A nanobody against a bacterial ribonuclease P protein

The binder covers a surface near the C-terminus of its target, the protein component of ribonuclease P from a candidate-phylum bacterium. This surface comprises two helices, the adjoining strands and the tail that follows the last helix. All structures and binding effects described here come from computation, and none is measured.

Target sequence: MLPKEKRLKRQREFIQVYRKGKVCRIDPLTVHALPASDLKVAFVVPKSVGKAVVRNRLKRRLSEAVRLNQDLFQNHHLIFRIEKDALPEKFSQLEELIRKVARGIYDQGPDPHN

Starting nanobody: QVQLQESGGGLVQAGGSLRLSCAASGITLYVITLAWYRQTPGKQRERIAIIKLSETTDYVDSVKGRFTISRDDAKNTMYLQMNSLIPEDTAVYYCNLRRSSGGNTLEFWGRGTQVTVSS

Both chains are numbered sequentially, without an antibody numbering scheme. At the start, the binder's CDR1 lies against the target's helices at Leu72, Arg99, Ala102 and Arg103. CDR2 also meets the target's Arg103 and continues along the tail, while CDR3 reaches the target's Asn75, His76, Tyr106 and Asp107. Each step makes one or two swaps in the running best and is compared with it.

Step 1. L53F, in CDR2, is predicted to impair binding severely. The binder's Leu53 hydrogen-bonds through its backbone to the target's Arg103, whereas the phenylalanine variant has no reliable docked position. Any side chain could in principle keep a backbone bond, so the likely problem is fitting a rigid aromatic ring here. Leucine stays.

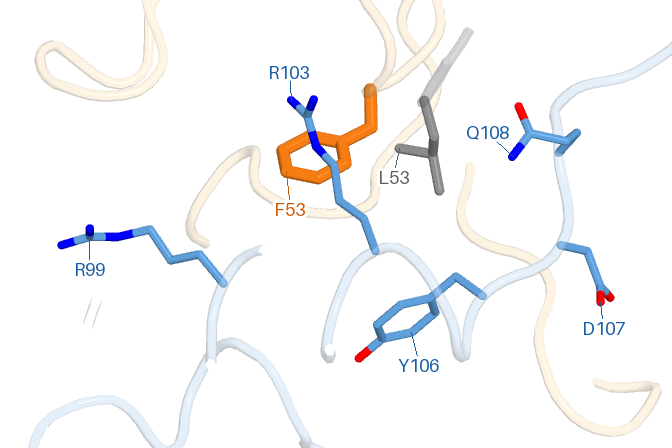
L53F laid onto the earlier pose near the target's Arg103, Tyr106 and Gln108, with the old side chain gray, the new one orange and target residues blue. In every panel, a dashed line is a polar contact in that particular model; the text follows the consensus of the predictions, so the two can differ.

Step 2. With E55D in CDR2 and G103R in CDR3, predicted affinity increases. The binder's Asp55 keeps the salt bridge that glutamate made with the target's Arg103, using a shorter side chain that may cost less to hold still. The binder's Gly103 only grazed the target's Asp107, and the arginine replacing it finds no lasting partner. Neither swap can be credited alone, and both enter the running best.

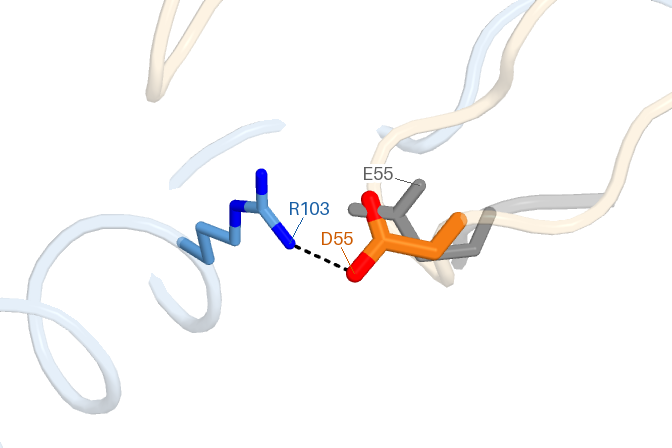
E55D beside the target's Arg103.

Step 3. L34P, in CDR1, is predicted to impair binding. Neither side chain has a stable contact with the target, so the effect is probably indirect, through proline's constraint on the backbone. The binder's Thr28 loses the target's Asp71, while its Arg47 gains packing on Pro110 and its Ser101 a hydrogen bond to the Ile105 backbone. These mixed changes do not explain the decline, and the swap is set aside.

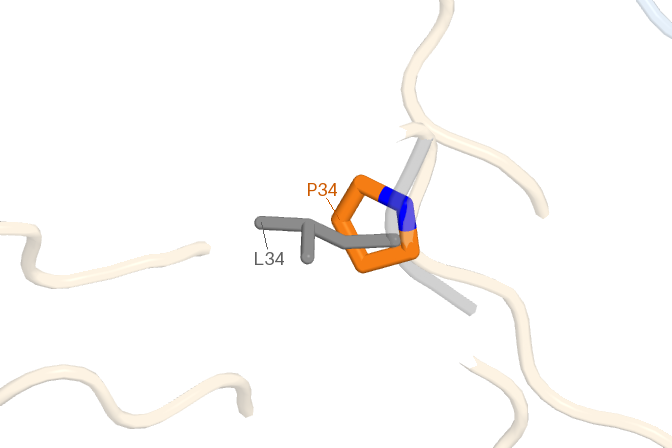
L34P, with no target residue close enough to draw.

Step 4. Y30R and R99A together bring a large decrease in predicted affinity. In the running best, the binder's Tyr30 rests against the target's Arg99 and Arg103, and the binder's Arg99 hydrogen-bonds to the target's Asn75 and packs on Tyr106. The variant cannot be placed with confidence. Arginine at position 30 could be repelled by the basic helix, and alanine is too short to replace either contact at position 99. Both swaps are dropped.

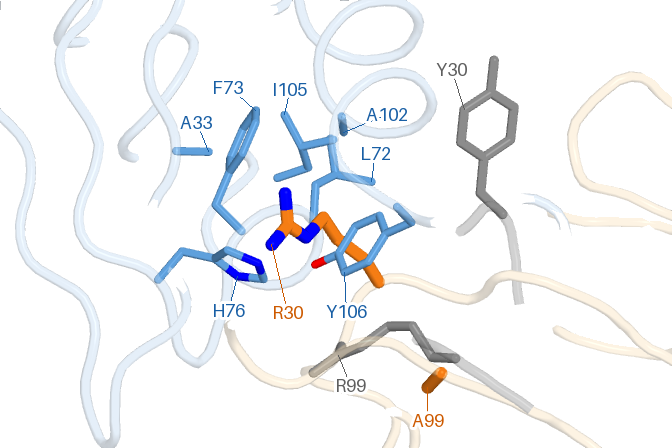
Y30R and R99A laid onto the earlier pose near the target's Leu72, His76, Ala102 and Tyr106.

Step 5. The CDR3 pair R98N and G102D is predicted to impair binding greatly. The binder's Arg98 only brushes the target's Pro110, while the backbone of Gly102 hydrogen-bonds to the target's Asp107. No dependable pose remains after the swaps. An aspartate so near Asp107 could repel it, though the loss of arginine may also matter. Neither is kept.

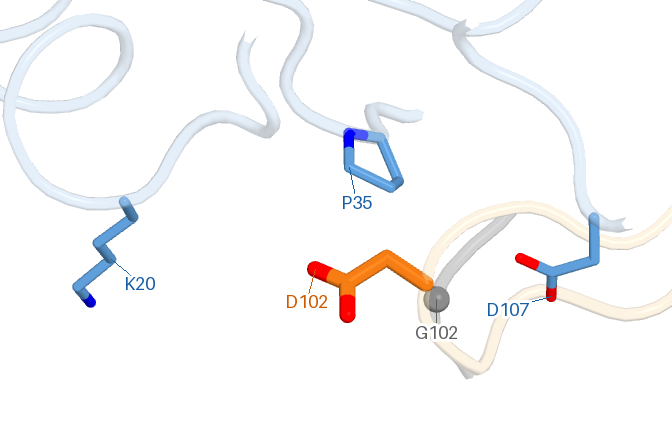
G102D near the target's Lys20, Pro35 and Asp107.

Step 6. Predicted affinity decreases sharply with R99S and S100Y, and the running best stands. Serine lacks the reach that takes the binder's Arg99 to the target's Asn75 and Tyr106. The binder's Ser100 lies against the target's Asp107, joined backbone to backbone, a close approach that a tyrosine ring may obstruct. With the variant's position uncertain, both explanations are inferences.

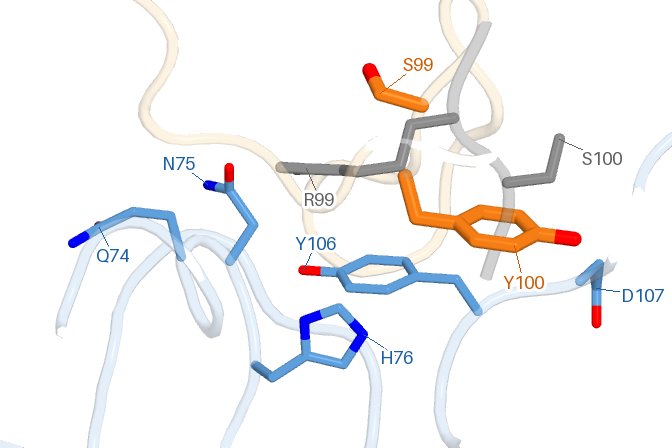
R99S and S100Y laid onto the earlier pose near the target's Asn75, Tyr106 and Asp107.

Step 7. Combining Y30R with S101H is predicted to impair binding badly and leaves no convincing pose. The first swap again puts a positive charge where the binder's tyrosine meets two target arginines. The second replaces the binder's Ser101, which hydrogen-bonds to the target's His76 and packs on Tyr106, with a ring that may not fit between them. Either could be responsible, and both are discarded.

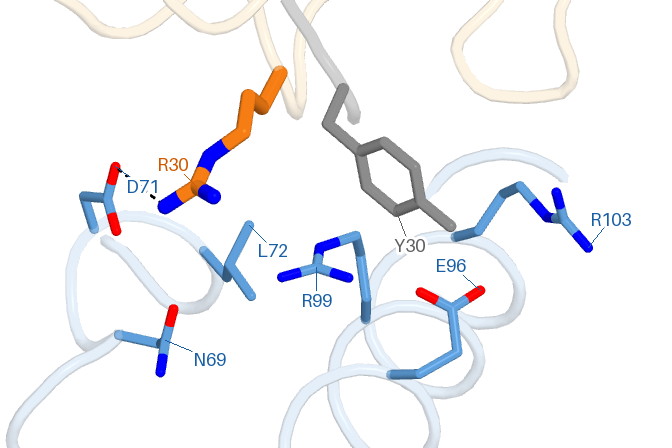
Y30R near the target's Leu72, Glu96, Arg99 and Arg103.

Step 8. V31P with L53I decreases predicted affinity steeply, so neither is retained. The binder's Val31 makes a hydrophobic contact with the target's Ala102 and Tyr106. Its Leu53 now also packs on Tyr106 and bonds through its backbone to Arg103 and Gln108. The variant has no well-defined placement. Proline may distort CDR1, and isoleucine, which branches next to the backbone, may disturb the bonds made by CDR2.

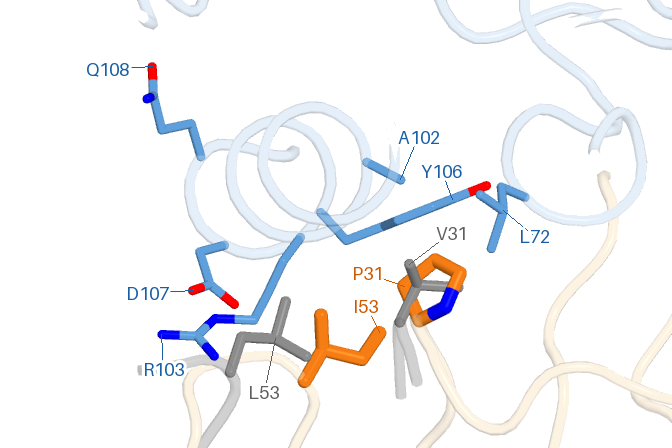
V31P and L53I near the target's Ala102, Arg103, Tyr106 and Gln108.

Step 9. I32A, in CDR1, is predicted to improve binding. Neither residue contacts the target steadily, but new interactions appear elsewhere. The binder's Lys52 hydrogen-bonds to the backbone of the target's Pro110, its Asp73 forms a salt bridge with the target's Arg103, and its Ser101 packs on His76. The smaller side chain may let the neighbouring loops settle more favorably. Ala32 joins the running best.

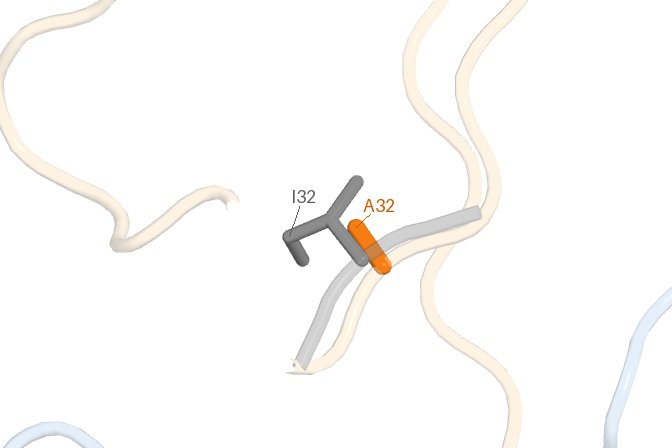
I32A, with no target residue within drawing range.

Step 10. Y59D, in CDR2, leaves predicted affinity about the same and is not adopted. Position 59 makes no consistent contact before or after. The binder's Asp58 gains a hydrogen bond to the target's His113, while the Lys52 bond and Asp73 salt bridge from step 9 disappear. The changes may offset each other, or these contacts may simply count for little.

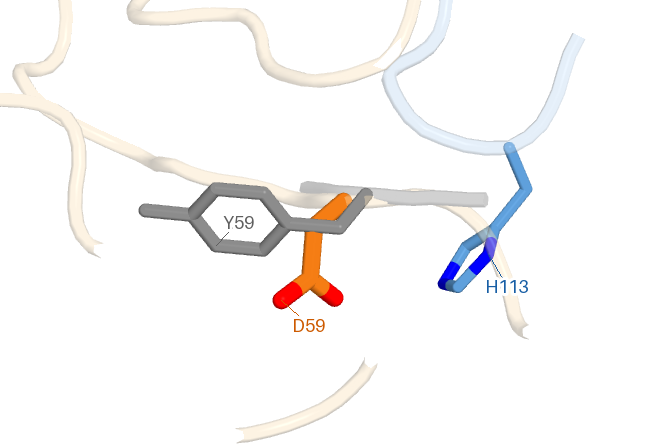
Y59D near the target's His113.

Step 11. For S100Q and R103K, both in CDR3, predicted affinity decreases greatly and the pose becomes unreliable. The binder's Arg103 has no steady partner, and lysine preserves its charge. Suspicion therefore falls on enlarging Ser100, which sits tight against the target's Asp107, as in step 6. The pairing prevents a firm assignment, and both swaps are left behind.

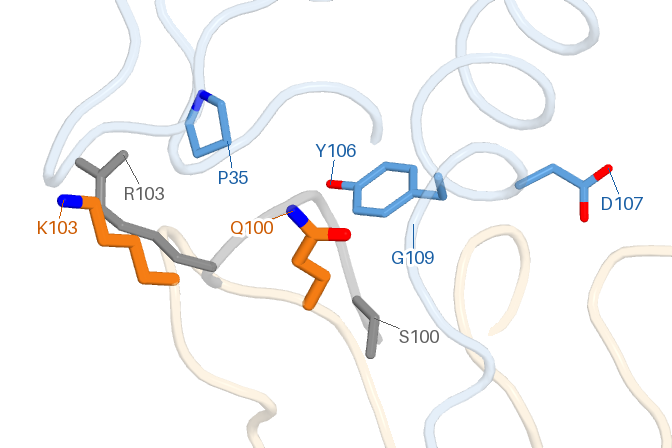
S100Q and R103K near the target's Pro35, Tyr106 and Asp107.

Step 12. Y30W and S101A are predicted to impair binding severely. The binder's Tyr30 packs on the target's Leu72, Arg99 and Arg103, where tryptophan may be too broad. The binder's Ser101 hydrogen-bonds to the target's His76 and the Ile105 backbone, and alanine has no hydroxyl for such bonds. No trustworthy complex emerges to separate these possibilities, and the running best is unchanged.

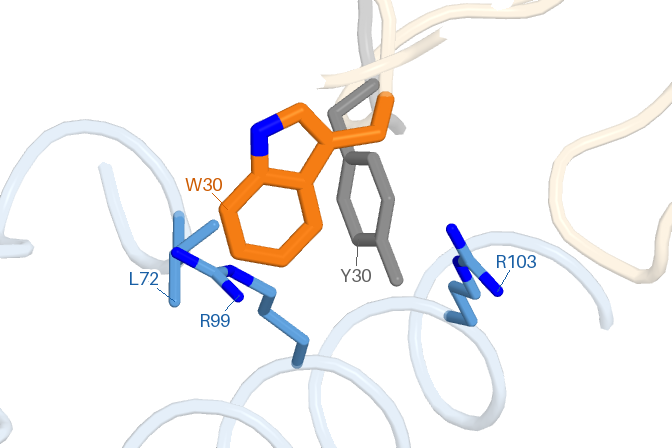
Y30W beside the target's Leu72, Arg99 and Arg103.

Step 13. D58N with S101Y produces a large decrease in predicted affinity and is rejected. The binder's residue 58 loses its packing on the target's Pro112. Tyr101 gives up serine's contacts with the target's His76, Ile105 and Tyr106, instead packing on Ala36 and Asn75 and bonding to the Ala36 backbone. The pose shifts, and the binder's Thr33 and Lys52 lose contacts with the tail. Plausibly, the ring cannot fit the serine's site and displaces the binder.

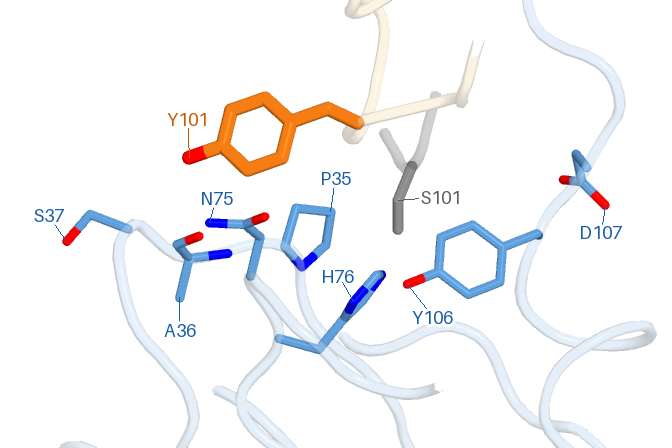
S101Y among the target's Ala36, Asn75, His76 and Tyr106.

Step 14. I50V and Y59F, in CDR2, make no appreciable difference to predicted affinity. The binder's Val50 packs on the target's Pro112 where isoleucine met Pro110, trading one nonpolar contact for another, and Phe59 stays clear of the target. The binder's Asp73 again loses its salt bridge without evident cost. The running best remains as it is.

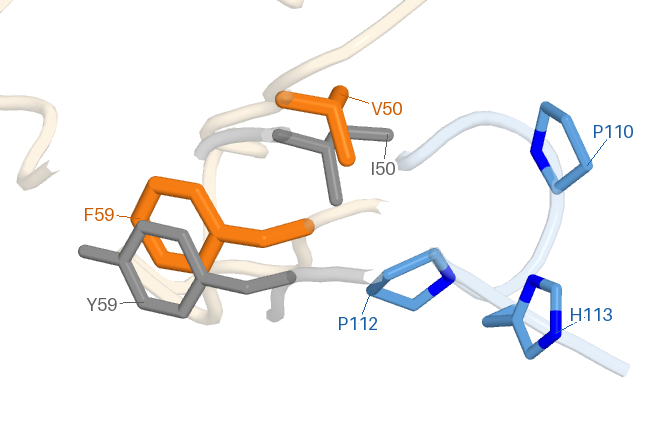
I50V and Y59F near the target's Pro110, Pro112 and His113.

Step 15. Predicted affinity decreases when K52N is paired with D55Q. The binder's Lys52 forms a salt bridge with the target's Asp111, bonds to the Pro110 backbone and packs on Gln108 and Pro112, whereas asparagine merely skims Gln108. The binder's Gln55 loses the salt bridge to the target's Arg103. Removing two complementary charges is a likely cause, though their shares are unknown. Lysine and aspartate stay.

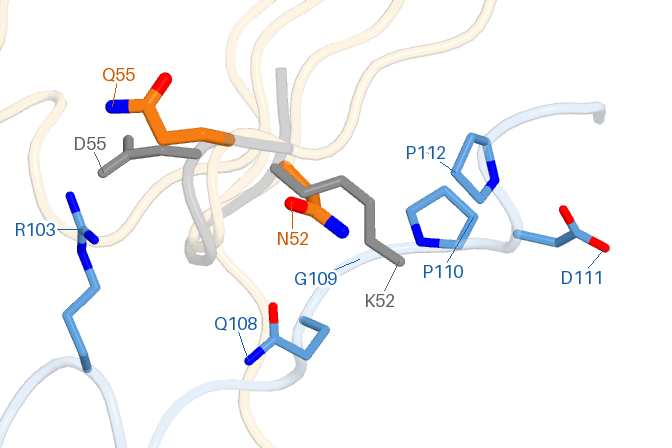
K52N and D55Q near the target's Arg103, Gln108, Asp111 and Pro112.

Step 16. D55Y plus G102K is predicted to impair binding greatly and is not carried forward. The binder's Tyr55 hardly reaches the target's Arg103, so the salt bridge is gone. Lys102 makes more contacts than glycine, packing on the target's Lys22 and Pro35 and bonding to the Lys20 backbone and Asp107. However, it brings positive charge near two lysines, and the binder's Leu53 loses its packing on Tyr106. The added contacts apparently do not compensate.

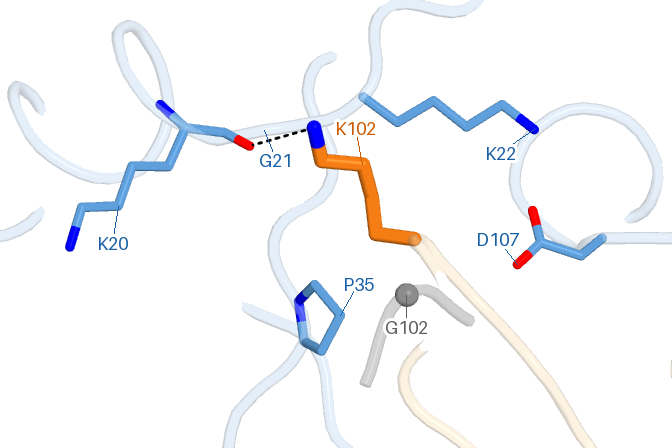
G102K near the target's Lys20, Lys22, Pro35 and Asp107.

Step 17. With Y59N, predicted affinity is essentially unchanged, and tyrosine stays. Neither side chain holds a contact with the target. Aspartate, phenylalanine and asparagine have all been tolerated here, which suggests that the binder's position 59 contributes little.

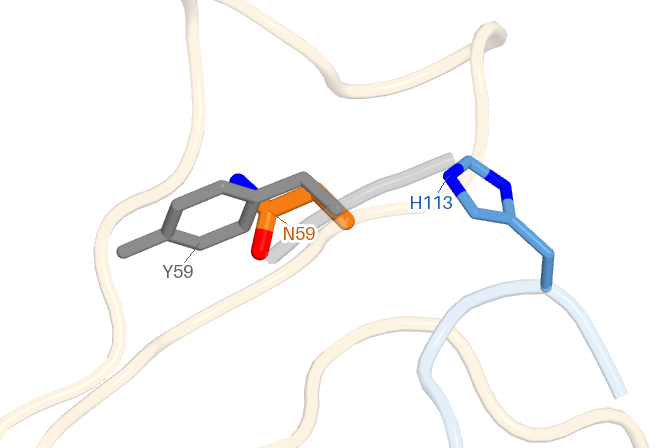
Y59N near the target's His113.

Step 18. G102N alone is predicted to impair binding. The binder's Gly102 only lightly touches the target's Pro35 and Asp107 in the running best. Asparagine packs on Pro35 and bonds through its backbone to Asp107, but neighbouring Ser101 loses its bond to the target's Ile105. Together with steps 5 and 16, this suggests that the loop benefits from glycine's small size or flexibility. Glycine is retained.

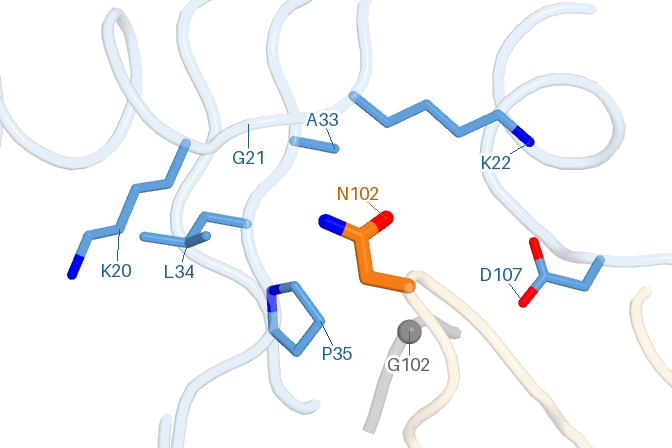
G102N near the target's Lys22, Pro35 and Asp107.

Step 19. L34P with N104Q increases predicted affinity, and both are kept. The binder's Pro34 makes no steady contact, and Gln104, like asparagine, packs on the target's Pro35 and bonds to the Ala36 backbone. Elsewhere, the binder's Arg47 gains a salt bridge to Asp111, and its Leu53 packs on Asp107 and bonds to Gln108. Its Tyr30 loses Leu72, and Thr33 and Lys52 lose bonds to the tail. Since L34P alone was unfavorable in step 3, the gain may come from glutamine, from the combination, or from proline behaving differently now that Ala32 is present.

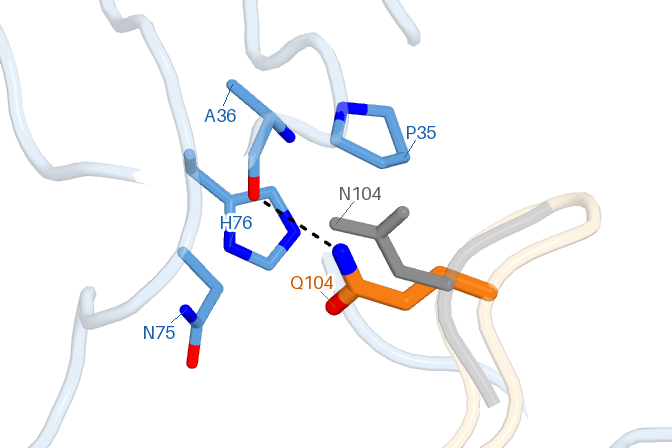
N104Q beside the target's Pro35, Ala36, Asn75 and His76.

The best design overall is that of step 19, carrying I32A, L34P, E55D, G103R and N104Q. Its predicted affinity is far higher than at the start, although the modelled interface is only moderately certain.

Final nanobody: QVQLQESGGGLVQAGGSLRLSCAASGITLYVATPAWYRQTPGKQRERIAIIKLSDTTDYVDSVKGRFTISRDDAKNTMYLQMNSLIPEDTAVYYCNLRRSSGRQTLEFWGRGTQVTVSS

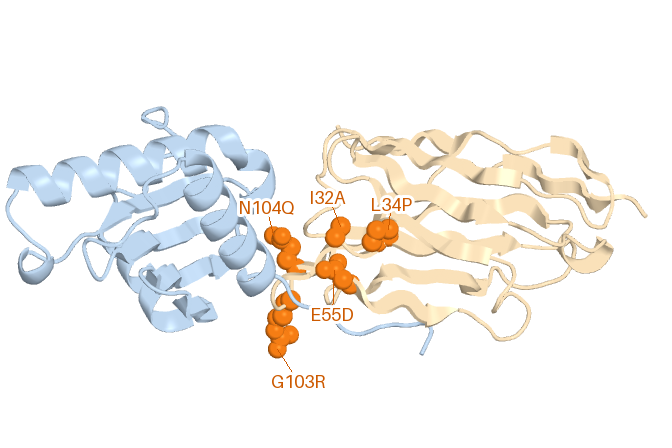
The final complex, with the target pale blue, the binder pale orange and the side chains that differ from the start as orange spheres.

The predictions favor a binder that fits closely around the target's Arg103, Tyr106 and Asp107. On the helix side, that means tyrosine at binder position 30, valine at 31, leucine at 53 and an acid at 55 to pair with the target's Arg103. In CDR3, they favor a long arginine at 99 reaching the target's Asn75 and Tyr106, small serines at 100 and 101 against Asp107 and His76, glycine at 102 and an amide at 104 beside Pro35 and Ala36. Basic residues at binder positions 47 and 52 appear to suit the tail around the target's Asp111. Most of these preferences rest on paired swaps, and only Leu53 and Gly102 are supported by single ones.

The predictions argue against adding bulk at binder positions 53 and 100 to 102, placing positive charge at 30, shortening Arg99 or neutralizing the CDR2 charges. Position 59 looks permissive, and valine is tolerated at 50. The modelled gains come from keeping the central contacts while making conservative swaps beside them and adjusting residues, such as Ala32, that do not themselves hold the target.